Side-chain replacements in a nanobody against the S4 domain of tyrosine–tRNA ligase

The target was the S4 RNA-binding domain of Streptococcus pneumoniae tyrosine–tRNA ligase, the enzyme that attaches tyrosine to its tRNA. The site consisted of β-strands, their adjoining loops and part of a helix.

Target sequence: NNIVELLVSSGIVNSKRQAREDVQNGAIYVNGDRIQDLDYVLSDADKLENELTVIRRGKKKYFVLTY

Starting nanobody sequence: EVQLVESGGGVVQPGGSLRLSCAASGFTRLPLNMYWYRQAAGIERELIASIDVFGDTDYVDSVKGRFTISRDNSENTMYLQMNSLRAEDTGLYYCARPVIRRGKIVTIDDDSEFYWGQGTLVTVSS

Predicted complex (target, then binder):
Amino acid sequence: NNIVELLVSSGIVNSKRQAREDVQNGAIYVNGDRIQDLDYVLSDADKLENELTVIRRGKKKYFVLTY
Amino acid sequence: EVQLVESGGGVVQPGGSLRLSCAASGFTRLPLNMYWYRQAAGIERELIASIDVFGDTDYVDSVKGRFTISRDNSENTMYLQMNSLRAEDTGLYYCARPVIRRGKIVTIDDDSEFYWGQGTLVTVSS
């Protein structure tokens, strides 16, 4: 449920270790906002038009979660 | 159903400028990542410029400083301003927008499914 678990369960990152590193290093953006809190939990505020969340990993990798 | 229509191509001399447009209809309500690709004769289509849902842009090195991607969300239109055109810029220019399907995580990368326009031809010749 937190950002680290989400990145792994969604397949965006292959391991919890790598996911923690990516978050701590500032490589993870949720709807354009850099997320560095390992315990961050997505909420309804992270849903654009209640339909989707856009996650960027690094500069060029985009992932769209749909609801 | 999404339709993408490119326009603005034409014949121009080296050093000249063109502005391409990509009009989108039939839609998502949200601005998504949008892309310009180009295809020279006999070569695979290449990505040249992108603008993300939040307005951040990226370019391949060969067009940096010469091309500018922009978007007008109120008109659902994307643009490519092309300056200092060179002969190697000749090709068919396509706009593209990712296919997003409900109930899935959609990865936007080289293997992504996209909606494509039919292309607009740019010819740079003296």

All structures and binding outcomes described here were computed, and none was measured. Residues are numbered sequentially along each chain, without an antibody numbering scheme, and every replacement was made in the 126-residue nanobody.

In the starting design, CDR3 ran alongside the target strand carrying Y62, V64 and T66, joined to it by backbone hydrogen bonds. CDR1 touched target L48, E49, L52 and Y62. CDR2 lay against target N31, G32, V54 and Y62 and formed salt bridges with target R56 and K60.

The first mutant combined R101→K, K104→R and V106→T in CDR3. It outperformed the starting design in silico and became the best design so far. Positions 101 and 104 kept their backbone hydrogen bonds to target T66, as did position 106 to target V64. Such bonds can survive a change of side chain, but these unchanged contacts did not explain the gain.

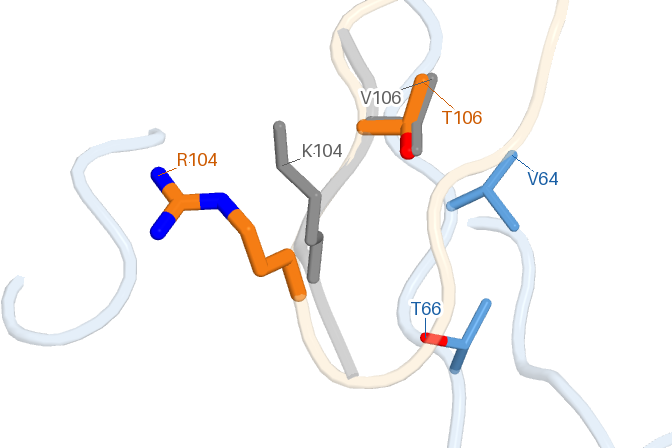
K104→R and V106→T near target V64 and T66, with old side chains in gray, new ones in orange and target residues in blue. Throughout, dashed lines are the polar contacts of just the one model drawn; the text counts only contacts that most of the models share.

P31→Y in CDR1 left predicted affinity about the same and was not kept. The proline had made no steady contact, whereas the tyrosine lay against target L48 and E49 and hydrogen-bonded to E49. Binder L30 lost its contacts with those same residues, so one interaction may simply have displaced another.

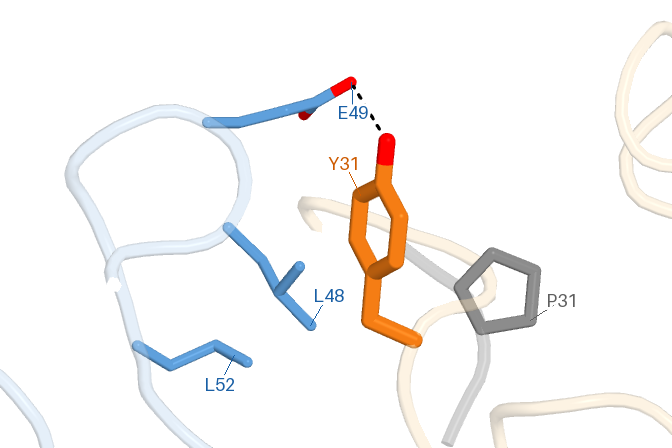
P31→Y with target L48, E49 and L52.

T107→P in CDR3 gave a large predicted gain and was carried forward. Both side chains rested on target F63, but their neighbours changed: binder I105 reached target I12, I108 reached target F63, and D109 hydrogen-bonded to the backbone of target Y62. Proline restricts the backbone and may have held the loop in a shape suited to this strand. The gain came despite the loss of the salt bridges to target R56 and a backbone bond to target T66.

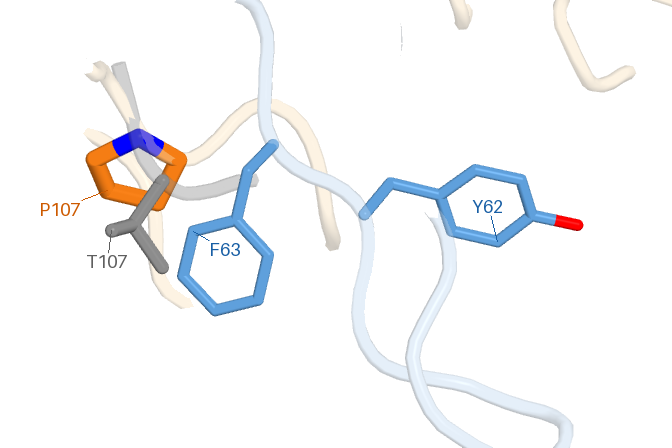
T107→P with target Y62 and F63.

Together, N33→M, I105→N and I108→L were predicted to diminish binding sharply. M33 still touched target Y62, but L108 lost target F63. N105 bonded to the backbone of target S10 while giving up target I12, F63 and L65. A polar amide probably suited that hydrophobic patch poorly, although this mutant did not separate the three effects.

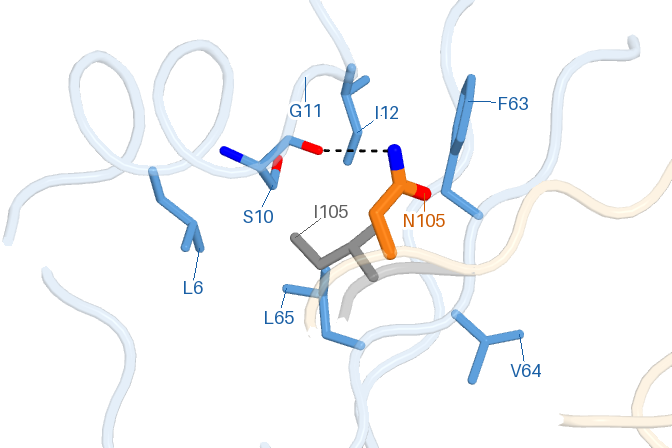
I105→N with target L6, S10, I12, F63 and L65.

I108→L alone produced a large predicted loss. Leucine kept the backbone bond to target Y62 and the packing against Y62 and V64, but no longer reached F63. Nearby, binder D109 lost its hold on target Y62, and binder D111 lost a salt bridge to target K61. The β-branched shape of isoleucine may have helped seat this whole stretch, and its removal could account for much of the preceding loss.

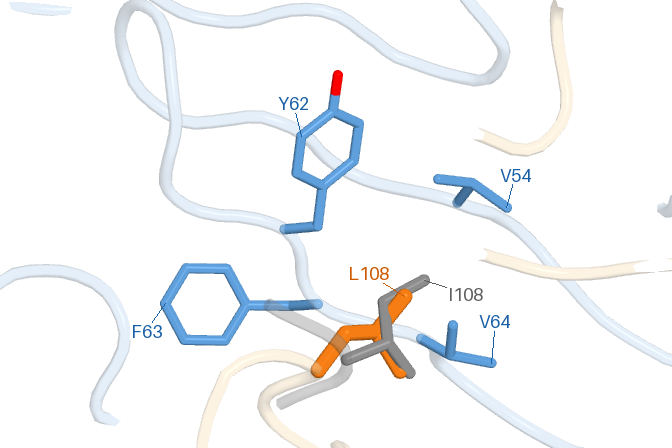
I108→L with target V54, Y62, F63 and V64.

The mutant carrying L30→Y, I105→L and T106→E underperformed the best design so far by a wide margin in silico. Y30 stayed against target E49 and L52, E106 kept the backbone bond to target V64, and L105 added contacts with target I55 and V64. However, binder I108 parted from target F63, and D109 from target Y62. Wider contact at position 105 thus coincided with a looser fit further along CDR3, for which no single replacement could be blamed.

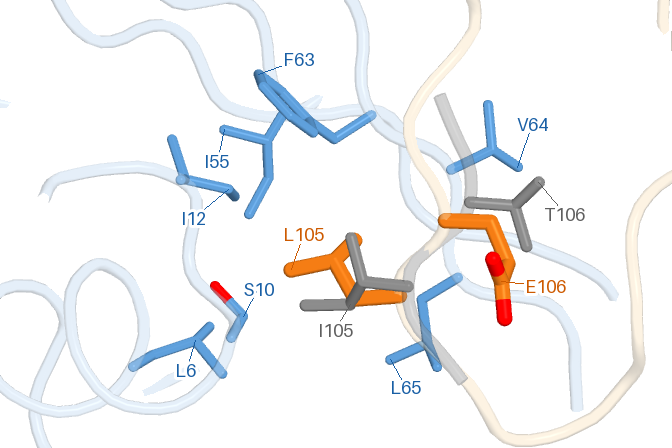
I105→L and T106→E with target S10, I12, I55, F63, V64 and L65.

With N33→V, F54→Y and P107→I, predicted affinity was far lower. Binder N33 had touched target Y62, F54 had covered target N31 and G32, and P107 had rested on target F63. The mutant could not be placed reliably on the target, so its contacts offered no explanation, though removing the proline plausibly contributed.

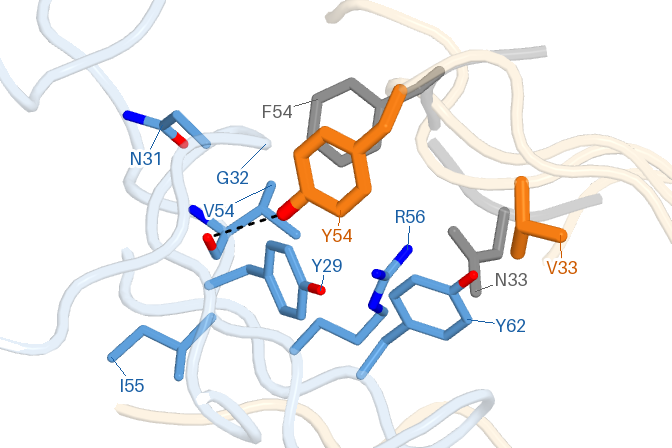
F54→Y and N33→V with target N31, G32, V54, R56 and Y62.

Combining F54→Q, D109→I and D111→W led to a large predicted loss, and no dependable bound arrangement emerged. The replacements removed an aromatic ring from target N31 and G32, along with two acidic side chains beside target K61. Hydrophobic residues would be poor partners for that lysine's charge, but their share of the loss was not isolated.

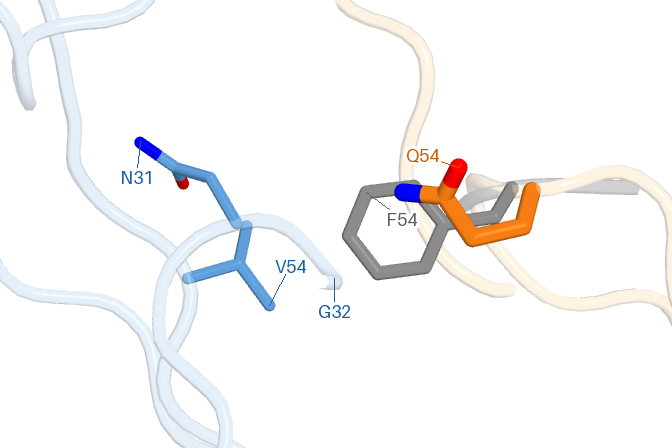
F54→Q, with the mutant laid onto the earlier design's pose, beside target N31, G32 and V54.

P107→L was predicted to diminish binding greatly. Leucine still touched target F63, but the neighbouring contacts that had arrived with proline, made by binder I105, I108 and D109, disappeared. Since threonine and leucine both reached F63 and both fared much worse, proline's advantage probably lay in shaping the backbone.

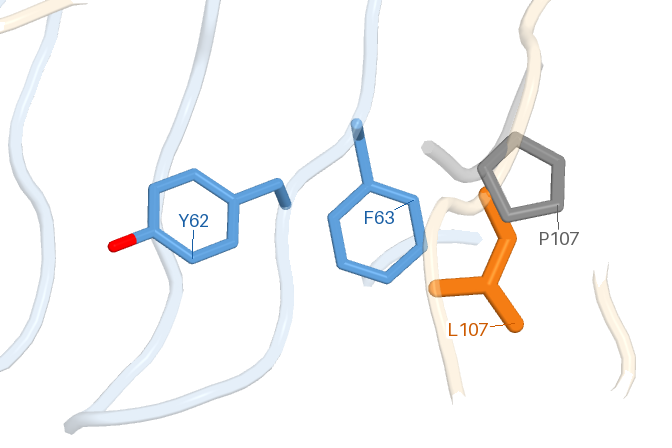
P107→L with target Y62 and F63.

D52→H in CDR2 was predicted to boost binding, and it joined the first three replacements and T107→P in the best design so far. Aspartate had both touched and hydrogen-bonded to target Y62. Histidine kept only the packing, while binder V53 also came against the tyrosine. Fuller enclosure of this aromatic ring may have been worth more than the hydrogen bond.

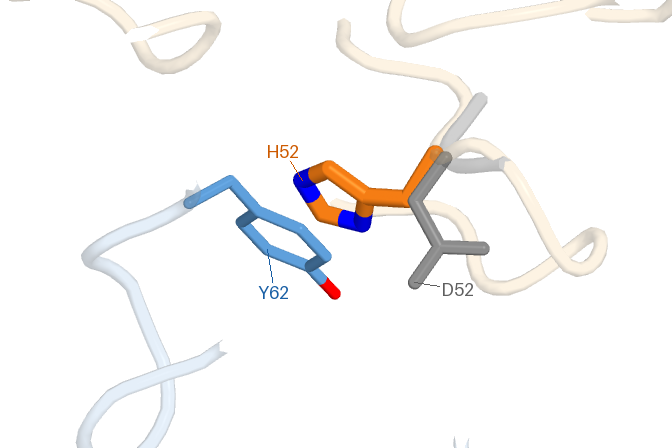
D52→H with target Y62.

Predicted affinity was lower after L30→R, H52→D and V53→A. R30 stayed by target L48 and E49 but lost L52, and the small A53 gave up target V54 and Y62. D52 regained its hydrogen bond, and salt bridges formed elsewhere to target E51 and R56. These polar contacts apparently did not make up for the lost packing, although reversing D52→H might alone have explained the result.

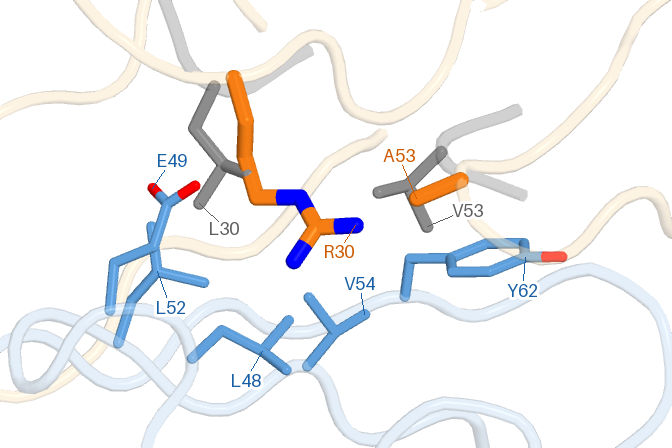
L30→R and V53→A with target L48, E49, L52, V54 and Y62.

D111→Q in CDR3 underperformed severely in silico. The salt bridge to target K61 vanished, and the neutral glutamine found no steady partner. Binder I108 and D109 also lost contacts, suggesting that the charge pair had anchored this end of the loop. Renewed backbone bonds between binder R104 and target T66 did not compensate.

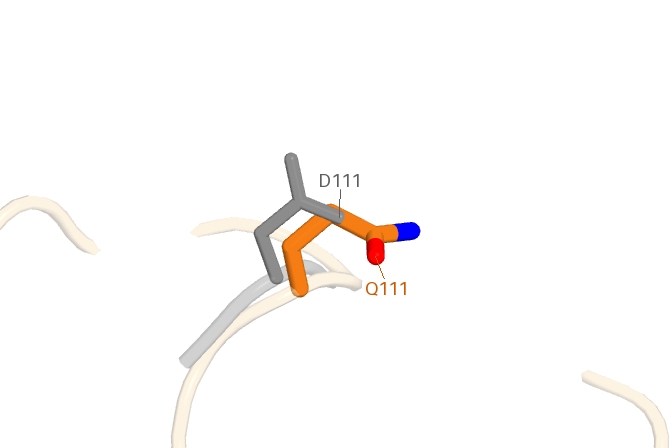
D111→Q, with the old binder laid onto the new pose and no target residue close enough to be drawn.

I105→V made no appreciable difference to predicted binding, and isoleucine was retained. The shorter valine lost target L6 but still met S10, I12, F63 and L65. A β-branched hydrophobic residue covering this core patch appeared to be sufficient.

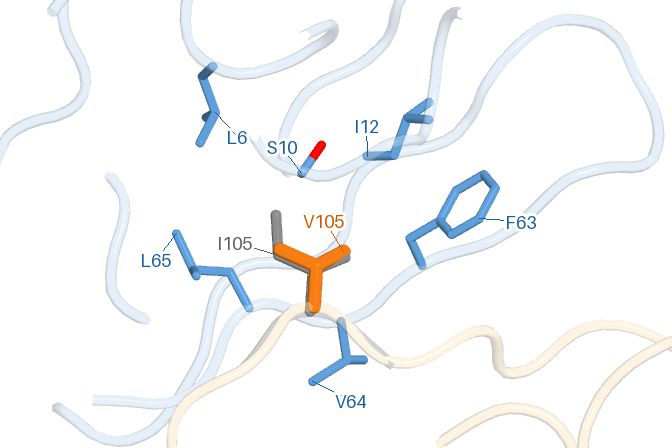
I105→V with target L6, S10, I12, F63 and L65.

For L32→D, H52→A and F54→I together, the predicted loss was large. Binder L32 had only grazed target V54, and aspartate made no lasting contact. Binder A52 and V53 both lost target Y62, while I54 kept target N31 but not G32, L48 or V54. Removing two rings probably thinned the CDR2 packing, though the new charge at position 32 may also have mattered.

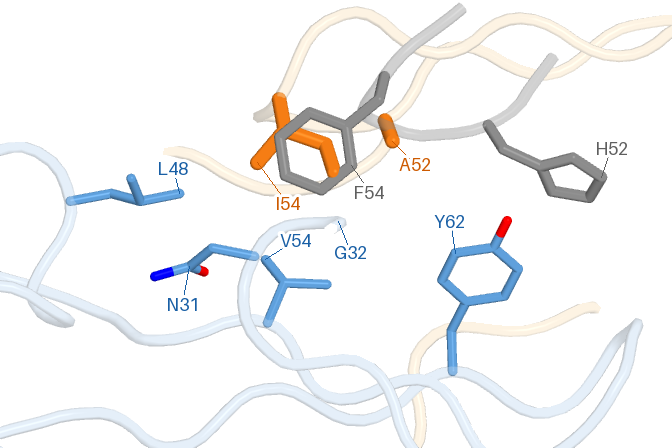
F54→I and H52→A with target N31, G32, L48, V54 and Y62.

N33→S in CDR1 left predicted affinity much lower. Asparagine had lain against target Y62, which serine seemed too short to reach. Binder D109 also lost its bond to the Y62 backbone and I108 left target F63, so position 33 may have helped support the adjacent CDR3 contacts.

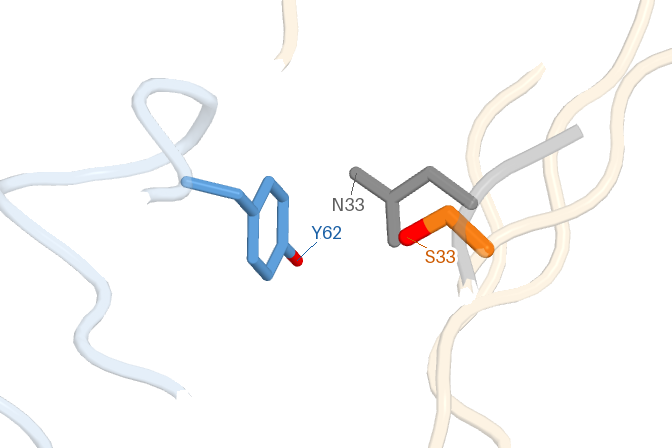
N33→S with target Y62.

G103→S in CDR3 was predicted to diminish binding steeply. The backbone hydrogen bond to target T66 persisted, and the contacts did not account for the loss. One possibility was that the loop needed a backbone conformation that glycine adopts more easily.

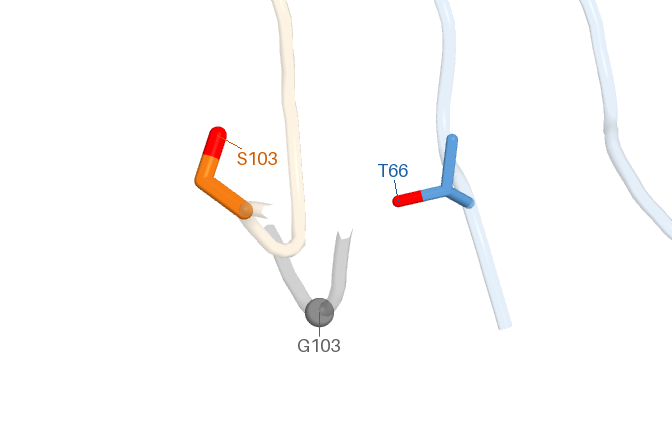
G103→S with target T66.

D111→M brought a large predicted loss. Methionine could not reproduce the salt bridge to target K61, and the mutant's position on the target was uncertain. As with glutamine, the result pointed to a need for negative charge here.

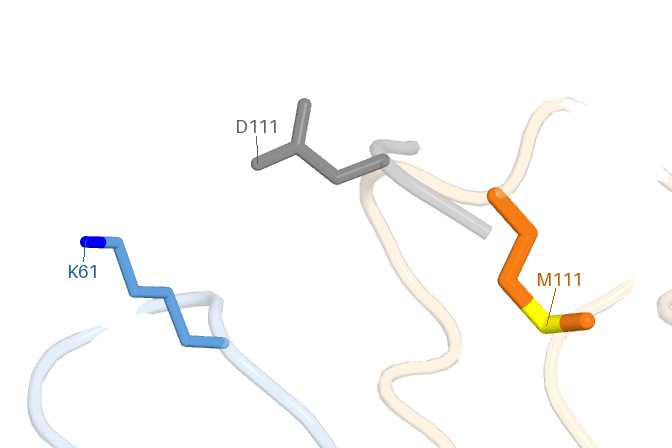
D111→M with target K61.

The best design overall carried D52→H, R101→K, K104→R, V106→T and T107→P. It far outperformed the starting design in silico, and its interface was predicted with moderate confidence.

Final nanobody sequence: EVQLVESGGGVVQPGGSLRLSCAASGFTRLPLNMYWYRQAAGIERELIASIHVFGDTDYVDSVKGRFTISRDNSENTMYLQMNSLRAEDTGLYYCARPVIKRGRITPIDDDSEFYWGQGTLVTVSS

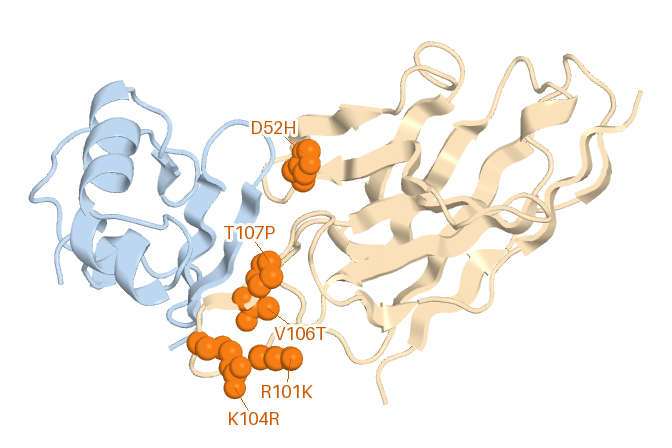
The whole final complex, with the target in pale blue, the binder in pale orange and side chains that differ from the start as orange spheres.

The predictions favored a CDR3 paired through its backbone with target Y62 and V64. Within that loop, they favored glycine at 103, isoleucine or valine at 105 against target I12, F63 and L65, proline at 107 and isoleucine at 108 against target F63, and aspartate at 111 opposite target K61. Binder D109 was never replaced alone, but its bond to the target Y62 backbone was missing from many poorer mutants. Around the Y62 ring, asparagine at 33 and histidine at 52 were preferred. Hydrophobic packing by binder L30, V53 and F54 also appeared useful, on evidence from combined replacements only. The predictions argued against leucine at 107 or 108, serine at 33 or 103, and an uncharged residue at 111, even where new polar contacts formed elsewhere.